# Substitutions in a minibinder against a Streptomyces cold shock domain protein

The surface this binder covers has two parts. One is a set of strands and loops near the start of the target's chain, dotted with aromatic and charged side chains. The other is a helical region where hydrophobic residues lie beside arginines. Both belong to a cold shock domain-containing protein from an unclassified Streptomyces.

Target sequence: MPEGRVVSFDSVHGYGFVSRPSGEDAFMHANDILCDRHLITPGVPVQFEETESERGLRAFNVRPLPQEPSAGTAGTTSAAADRRVTSAELLQEFTDAIIFCAPSVTAAQIARLRERLLRVARGHGWVPD

The binder is a helical miniprotein of 80 residues.

Starting sequence: SKKRAIRRVKLAARRLKSDSEFAKKAREALEKIDVNDLTREAAGENFNKMLRIIDETPHSPEDDEYMDALVLAMYVLVSN

Folding the sequences together gives this model.
Amino acid sequence: MPEGRVVSFDSVHGYGFVSRPSGEDAFMHANDILCDRHLITPGVPVQFEETESERGLRAFNVRPLPQEPSAGTAGTTSAAADRRVTSAELLQEFTDAIIFCAPSVTAAQIARLRERLLRVARGHGWVPD
Amino acid sequence: SKKRAIRRVKLAARRLKSDSEFAKKAREALEKIDVNDLTREAAGENFNKMLRIIDETPHSPEDDEYMDALVLAMYVLVSN
Repeated sequence: MPEGRVVSFDSVHGYGFVSRPSGEDAFMHANDILCDRHLITPGVPVQFEETESERGLRAFNVRPLPQEPSAGTAGTTSAAADRRVTSAELLQEFTDAIIFCAPSVTAAQIARLRERLLRVARGHGWVPD
Repeated sequence: SKKRAIRRVKLAARRLKSDSEFAKKAREALEKIDVNDLTREAAGENFNKMLRIIDETPHSPEDDEYMDALVLAMYVLVSN
């Protein structure tokens, strides 16, 4: 019944947030997602159930909505870029690899590296956006 | 391949002109990458060294090409 969009999802730690048209963001855990977790990316419209906790709203039974052109599952750019990564995909792959290979890196360091890598990738034409 | 990508970064860095402290440290770190030892452990060690250079060594826009080379090498080292 409640509807919103994915704000973030950390696939390594298994948690994220969904936004609502009004009100505060709701917390979601990976175990509360009813679809393939690859479909749960920032901006994807979702339907969910909510419950209140002492830390605020918690979302569960989260699933993607089959909504109009903003639905990420059928996005034109995704189909057009089968052999090329988007900037979001590149940065997520980099972040995951850093955590795996160099786990002592701080979040602030990761953010700076992500920004610089994006600049490099755009300069070499690795990403379409 | 990863070996070829690292070799290309090393070759590109040798042609860069800045000779600042940042440039010298960046060149040294890139040259120390052993293309025949690209295990996860070695990748992590090289990554952390390069990250330390980026965080601790003063740099200016003239060093941007070396900064780009370091970040590219760091990406290649940790990627599959």

All the structures and binding effects described here are computed, and none has been measured. Each mutant is made from the parent, meaning the best design so far, and is compared with it. Substitutions are always in the binder.

## V71W

V71W, in helix 4, is predicted to impair binding severely. The parent's valine rests against target R116 and L117. The mutant cannot be placed reliably on the target, so its contacts are unknown, but tryptophan may simply be too large for the space.

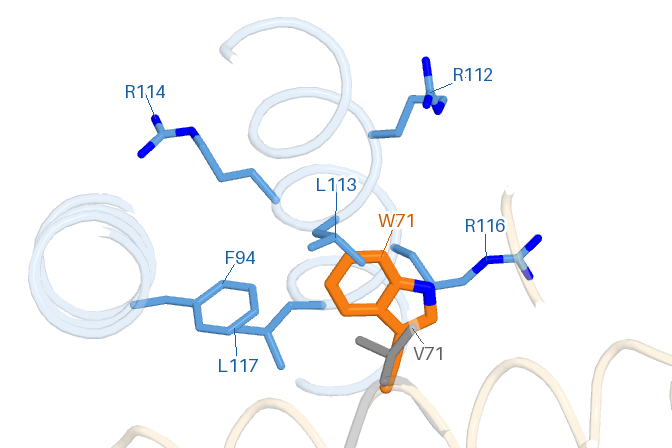
V71W laid onto the parent's pose, with the old side chain in gray, the new one in orange, and target residues, including L113, R116 and L117, in blue. Dashes in these pictures mark polar contacts in a single prediction; a bond that most other predictions lack is treated as absent in the text.

## D55Y

With D55Y in helix 3, the modelled interaction gets weaker. The aspartate forms a hydrogen bond with target Q109 and a salt bridge with target R112. There is no trustworthy model of the mutant complex, though an uncharged tyrosine cannot keep a salt bridge, which is a plausible cost.

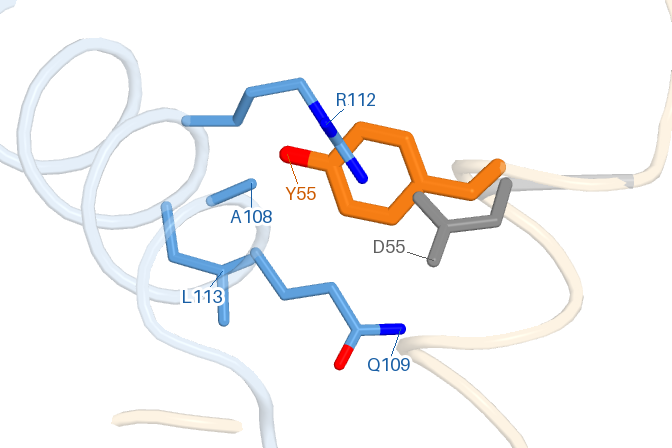
D55Y laid onto the parent's pose, beside target Q109, R112 and L113.

## L72E

L72E, in helix 4, improves the modelled interface greatly. Leucine lies against target W126, and glutamate keeps that contact while adding a hydrogen bond to target H124. Its short carbon stem and polar tip seem to suit this pair of neighbors, even though binder D64 loses its salt bridge to target R119. This mutant becomes the parent.

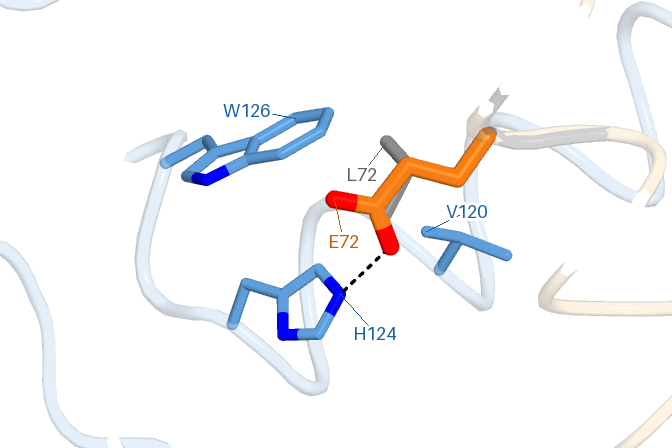
L72E with target V120, H124 and W126, the old binder laid onto the new pose.

## R14K

R14K is predicted to be harmless, but it brings no gain and is not kept. This helix 1 arginine only grazes target R55, and lysine finds no lasting contact. There appears to be little at stake in exchanging one positive side chain for another here.

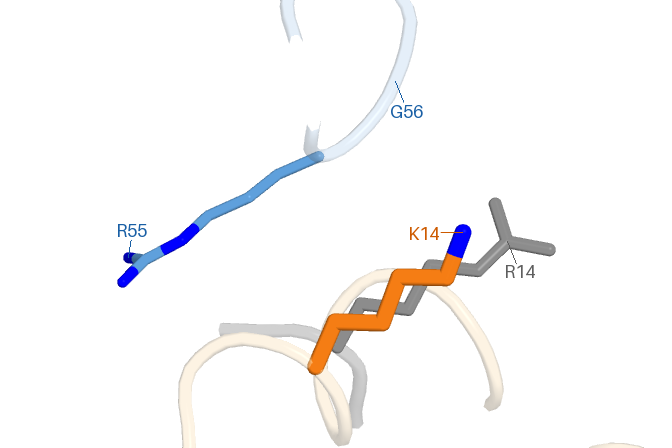
R14K near target R55 and G56.

## L11F

L11F, also in helix 1, leaves predicted binding about where it was. Leucine touches target F17, while phenylalanine reaches target F27 and R55 as well. A wider footprint does not always make a better design, and the parent keeps its leucine.

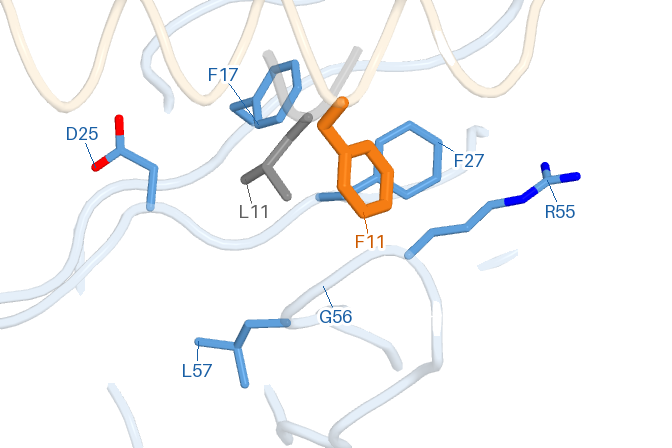
L11F among target residues including F17, F27 and R55.

## E72F

When E72F replaces the recently added glutamate, the modelled interface deteriorates sharply. Phenylalanine still meets target W126, but the hydrogen bond to target H124 is gone, and binder Y75 loses its own contact with that tryptophan. Since leucine and phenylalanine both fare much worse than glutamate, hydrophobic contact alone seems a poor match for this position.

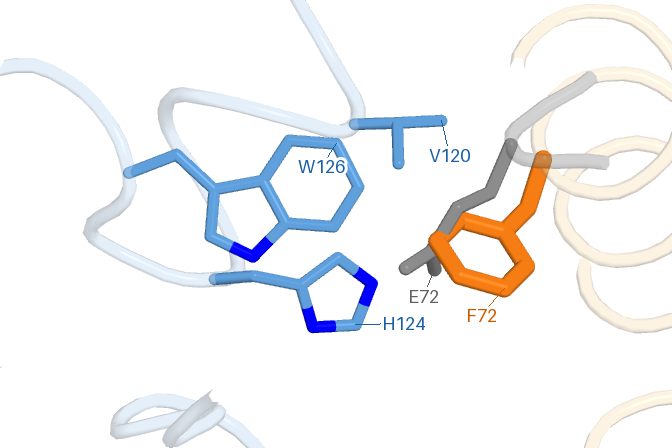
E72F beside target V120, H124 and W126.

## R8E and D68V

Together, R8E in helix 1 and D68V in helix 4 are expected to hurt binding badly. Binder R8 lies across target V7 and F17 and pairs with target D25, whereas glutamate holds no stable contact, perhaps because the aspartate repels it. Valine at 68 still touches target V120 but gives up the salt bridge to target R116, and binder D64 loses its bridge to that arginine too. Either substitution, or both, could be responsible.

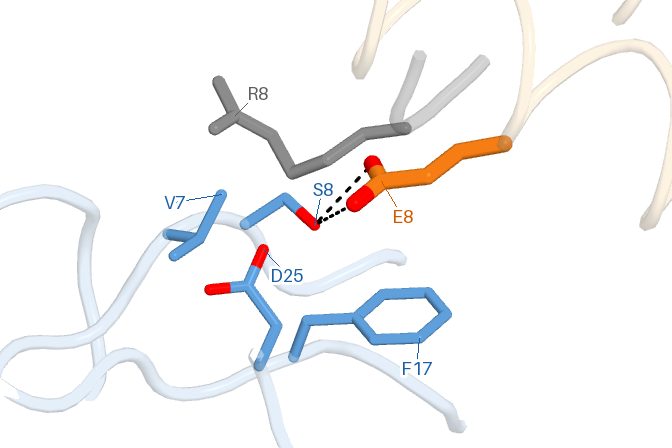
R8E with target V7, S8, F17 and D25.

## R8T

R8T makes no appreciable difference to the modelled interaction and is not carried forward. Threonine lets go of target V7, stays against F17, and replaces the salt bridge to D25 with a hydrogen bond. Elsewhere, binder D68 pairs with target R119 and binder E72 reaches target V120. Position 8 apparently can do without a positive charge, at least when a polar link remains.

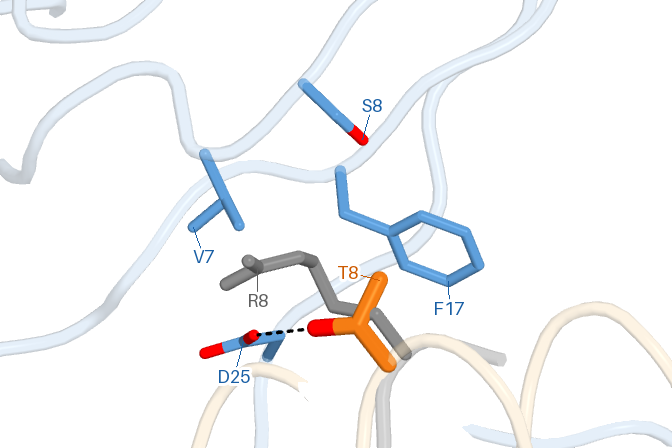
R8T with target V7, S8, F17 and D25.

## G44L

G44L, in helix 3, is predicted to be harmful. Glycine only brushes target C101, while leucine settles against target A102. New contacts appear elsewhere, including a hydrogen bond from binder Y75 to target E93, but binder R40 loses target C101 and binder F47 loses target F94 and V105. The added bulk may push these neighbors off their patch.

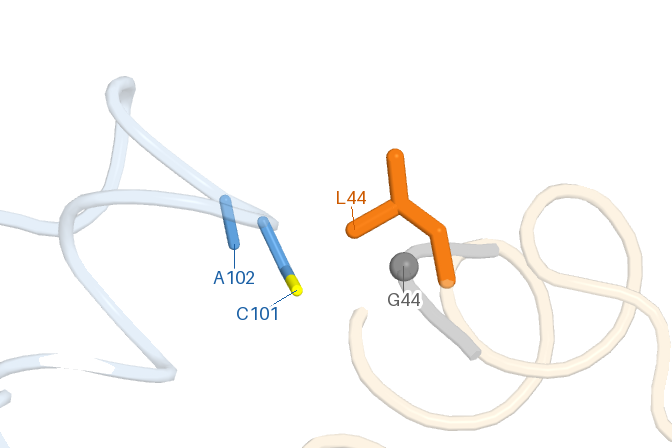
G44L next to target C101 and A102.

## V71L

The modelled interaction with V71L gets weaker. Leucine stays against target R116 but trades target L117 for V120, and binder D64 and D68 lose their salt bridges to R116. Taken with the tryptophan mutant, this suggests a snug site that fits valine better than larger side chains.

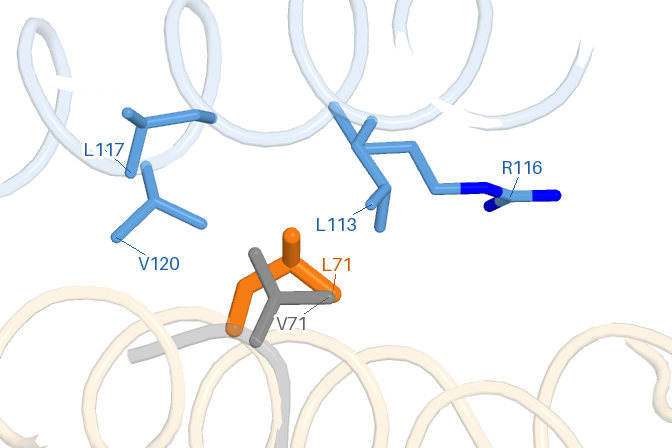
V71L among target L113, R116, L117 and V120.

## Y75Q

Y75Q, in helix 4, is expected to hurt binding a great deal. The tyrosine spans a hydrophobic patch made of target L90, F94, L117 and W126, and glutamine reaches only F94 and L117. A slim, polar side chain probably cannot cover this surface as a broad ring does.

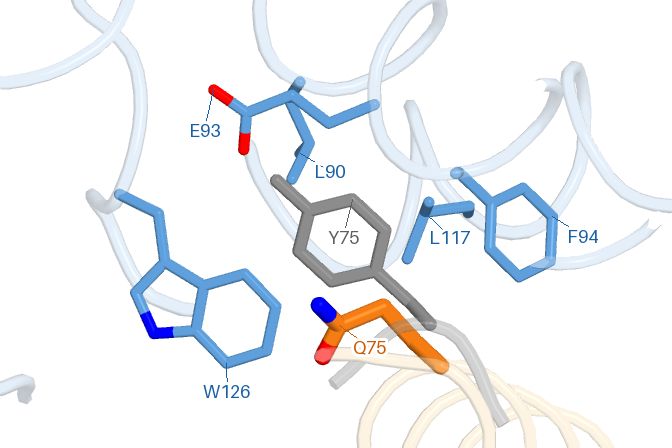
Y75Q with target L90, E93, F94, L117 and W126.

## R15Y

R15Y, in helix 1, is predicted to improve binding. The arginine touches target F27 and R55, which puts positive charges close together. Tyrosine keeps those partners, extends to target G56 and R58, and forms hydrogen bonds with target S53 and the backbone of G56. Binder L11 and A12 also come into contact with target F27.

Relief of charge repulsion and a closer fit for the ring may both contribute. This mutant, carrying L72E and R15Y, becomes the parent.

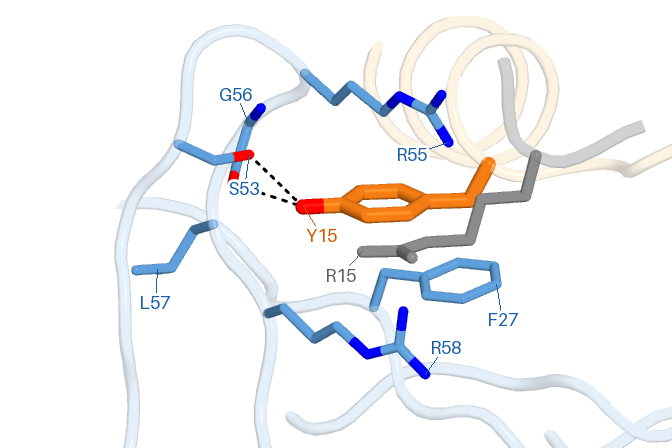
R15Y among target residues including F27, S53, R55, G56 and R58.

## L11S

After L11S, predicted binding is essentially unchanged, and the parent stays as it is. Leucine now contacts target F17, A26, F27 and G56, of which serine keeps only F17. Binder Y15 also loses its hydrogen bond to target S53 and its packing against G56. Position 11 seems tolerant, since neither enlarging nor shrinking it has much effect.

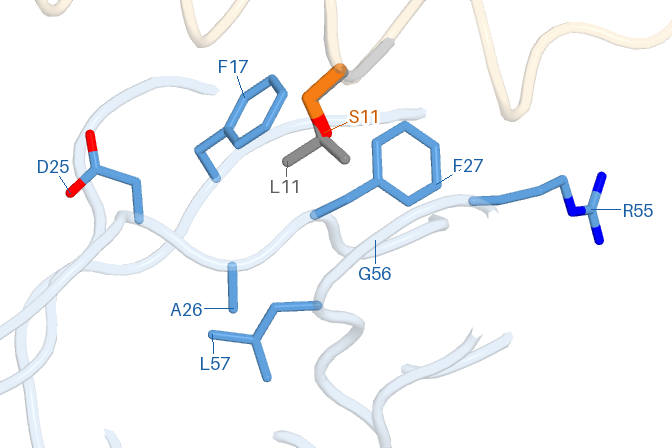
L11S with target residues including F17, A26, F27 and G56.

## L11S and A69L

Combining L11S with A69L in helix 4 is predicted to be helpful. Serine again keeps only target F17, while binder A12 loses target F27 and binder Y15 loses its hydrogen bond to target S53. At position 69, alanine has no lasting contact and leucine just skims the target's Y15.

Because L11S alone is neutral in the same parent, the gain points to A69L, at least alongside serine, although the contacts do not explain it. Both substitutions pass into the new parent.

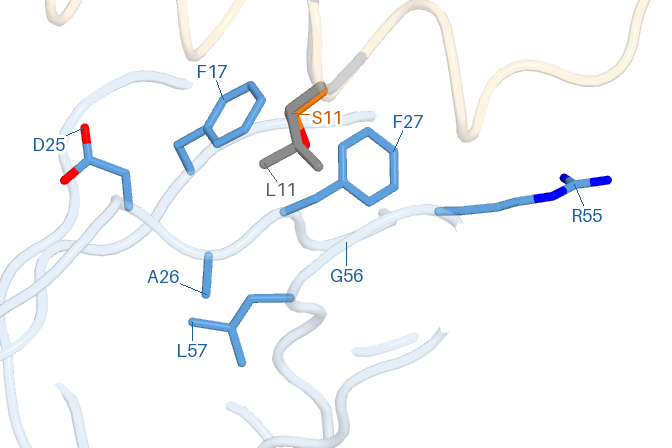
L11S in the double mutant, with target residues including F17, A26, F27 and G56.

## S11E and D55A

With S11E and D55A together, the modelled interface deteriorates drastically. Glutamate at 11 touches target F17 just as serine does. Alanine at 55 loses the hydrogen bond to target Q109 and the salt bridge to R112, and binder R40 comes away from target F100 and C101. The earlier D55Y result makes loss of the aspartate a reasonable suspect, but this pair does not separate the two effects.

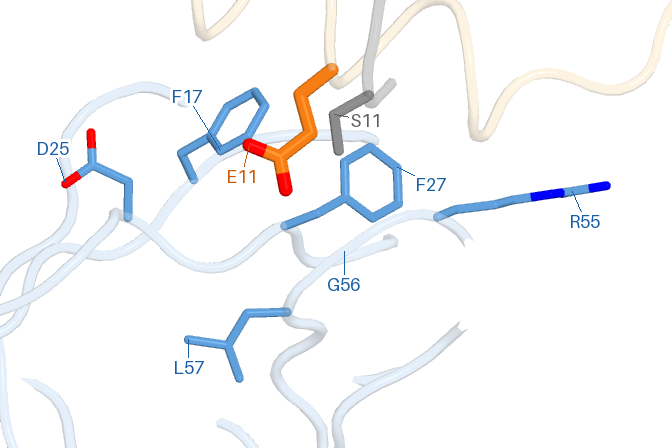
S11E near target residues including F17, D25, F27 and R55.

## R40Q and F47L

R40Q and F47L, both in helix 3, are together predicted to impair binding. Glutamine stays against target F100 and C101 but lacks the arginine's hydrogen bond to the F100 backbone. Leucine holds on to target I98 and A102 while losing the phenylalanine's reach to F94, V105 and L113. Either loss could account for the decline.

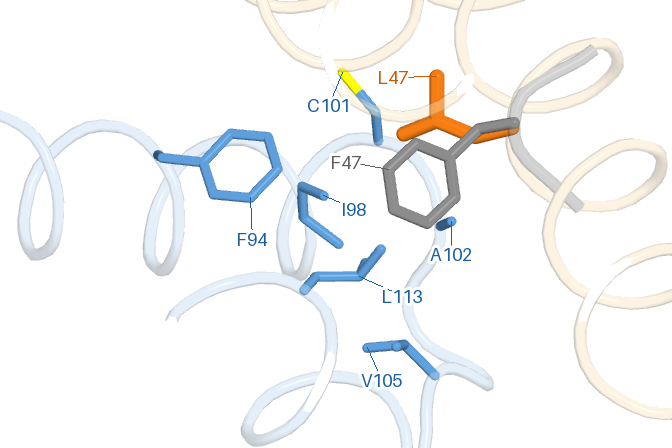
F47L among target F94, I98, C101, A102, V105 and L113.

## A12W

A12W, in helix 1, makes the modelled interaction much weaker. Tryptophan touches the same target residues as alanine, Y15 and F17. Around it, binder R8 stops packing against target D25, and the binder's Y15 loses its packing and backbone hydrogen bond with target G56. The large ring probably acts as a wedge, keeping the helix from lying close.

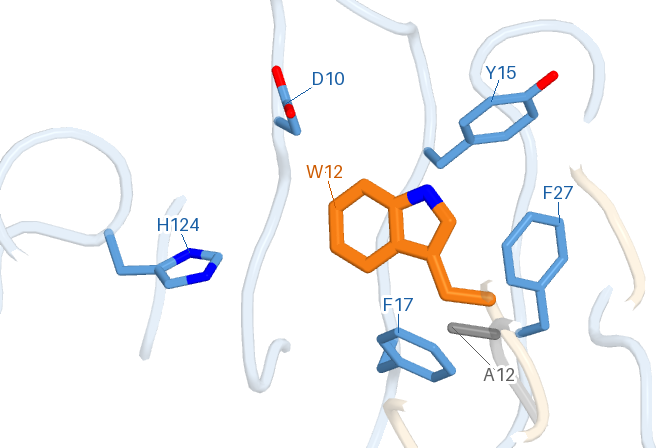
A12W with target D10, Y15, F17, F27 and H124.

## R7K

R7K is expected neither to help nor to hurt, and it is not adopted. This helix 1 arginine forms a salt bridge with target E24, whereas lysine has no persistent partner. The bridge seems to contribute little, as is common for charge pairs that compete with water.

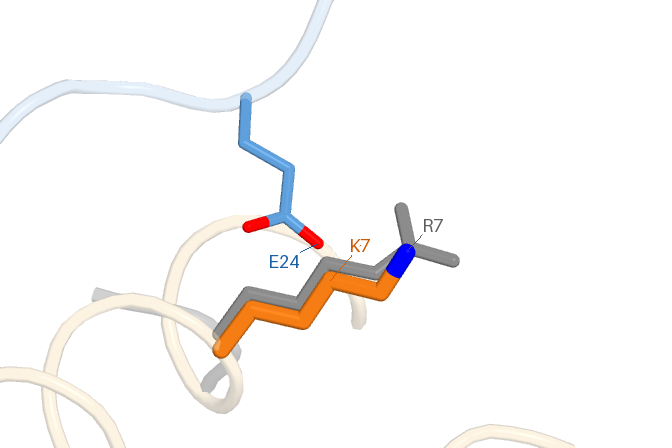
R7K beside target E24.

## M67D

M67D, in helix 4, leaves the modelled interaction about as strong as before. Methionine rests against target R116, while aspartate forms salt bridges with target R116 and R119. The new attraction may be offset by lost packing and the cost of stripping water from charged groups. The parent keeps its methionine.

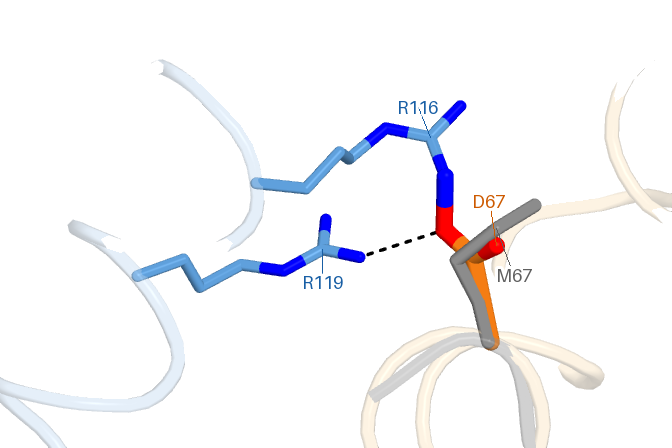
M67D with target R116 and R119.

## The design with L11S, R15Y, A69L and L72E

The best design overall is the one reached by adding L11S and A69L to L72E and R15Y.

Final sequence: SKKRAIRRVKSAARYLKSDSEFAKKAREALEKIDVNDLTREAAGENFNKMLRIIDETPHSPEDDEYMDLLVEAMYVLVSN

It is predicted to bind far better than the starting design, and its interface is modelled with confidence. Helix 1 covers the target's strands and loops, while helices 3 and 4 cover its helical region. Helix 4 also reaches target H13 through binder E65 and D68.

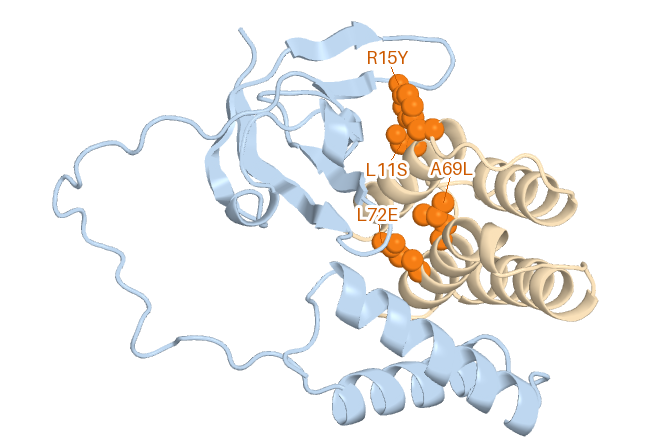
The whole final complex, with the target in pale blue, the binder in pale orange, and the side chains that differ from the start as orange spheres.

## What this target wants from a binder

On the target's helical region, the predictions favor hydrophobic side chains of well-matched size. Tyrosine at binder position 75 covers target L90, F94, L117 and W126, and valine at 71 does better than either larger replacement. Binder F47 and R40 are worth keeping too, although they were only changed together.

Around that patch, the predictions favor acidic residues at binder positions 55 and 72. Aspartate at 55 meets target Q109 and R112. Glutamate at 72 lies against target W126 and does much better than leucine or phenylalanine. Its hydrogen bond to target H124 is absent from the final model, so that bond may not be the whole reason.

On the strands and loops, they favor tyrosine over arginine at binder position 15, beside target F27 and R55, and a small residue at 12. Leucine at 69 is predicted to help alongside serine at 11, for reasons that remain unclear. Binder positions 7, 8, 11, 14 and 67 each tolerate at least one substitution.

The predictions argue against adding bulk at binder positions 12, 44 and 71, removing the acids at 55 and 72, or giving up the ring at 75. When a larger side chain looks attractive, check its neighbors, because in these models it often keeps or gains contacts while they lose theirs.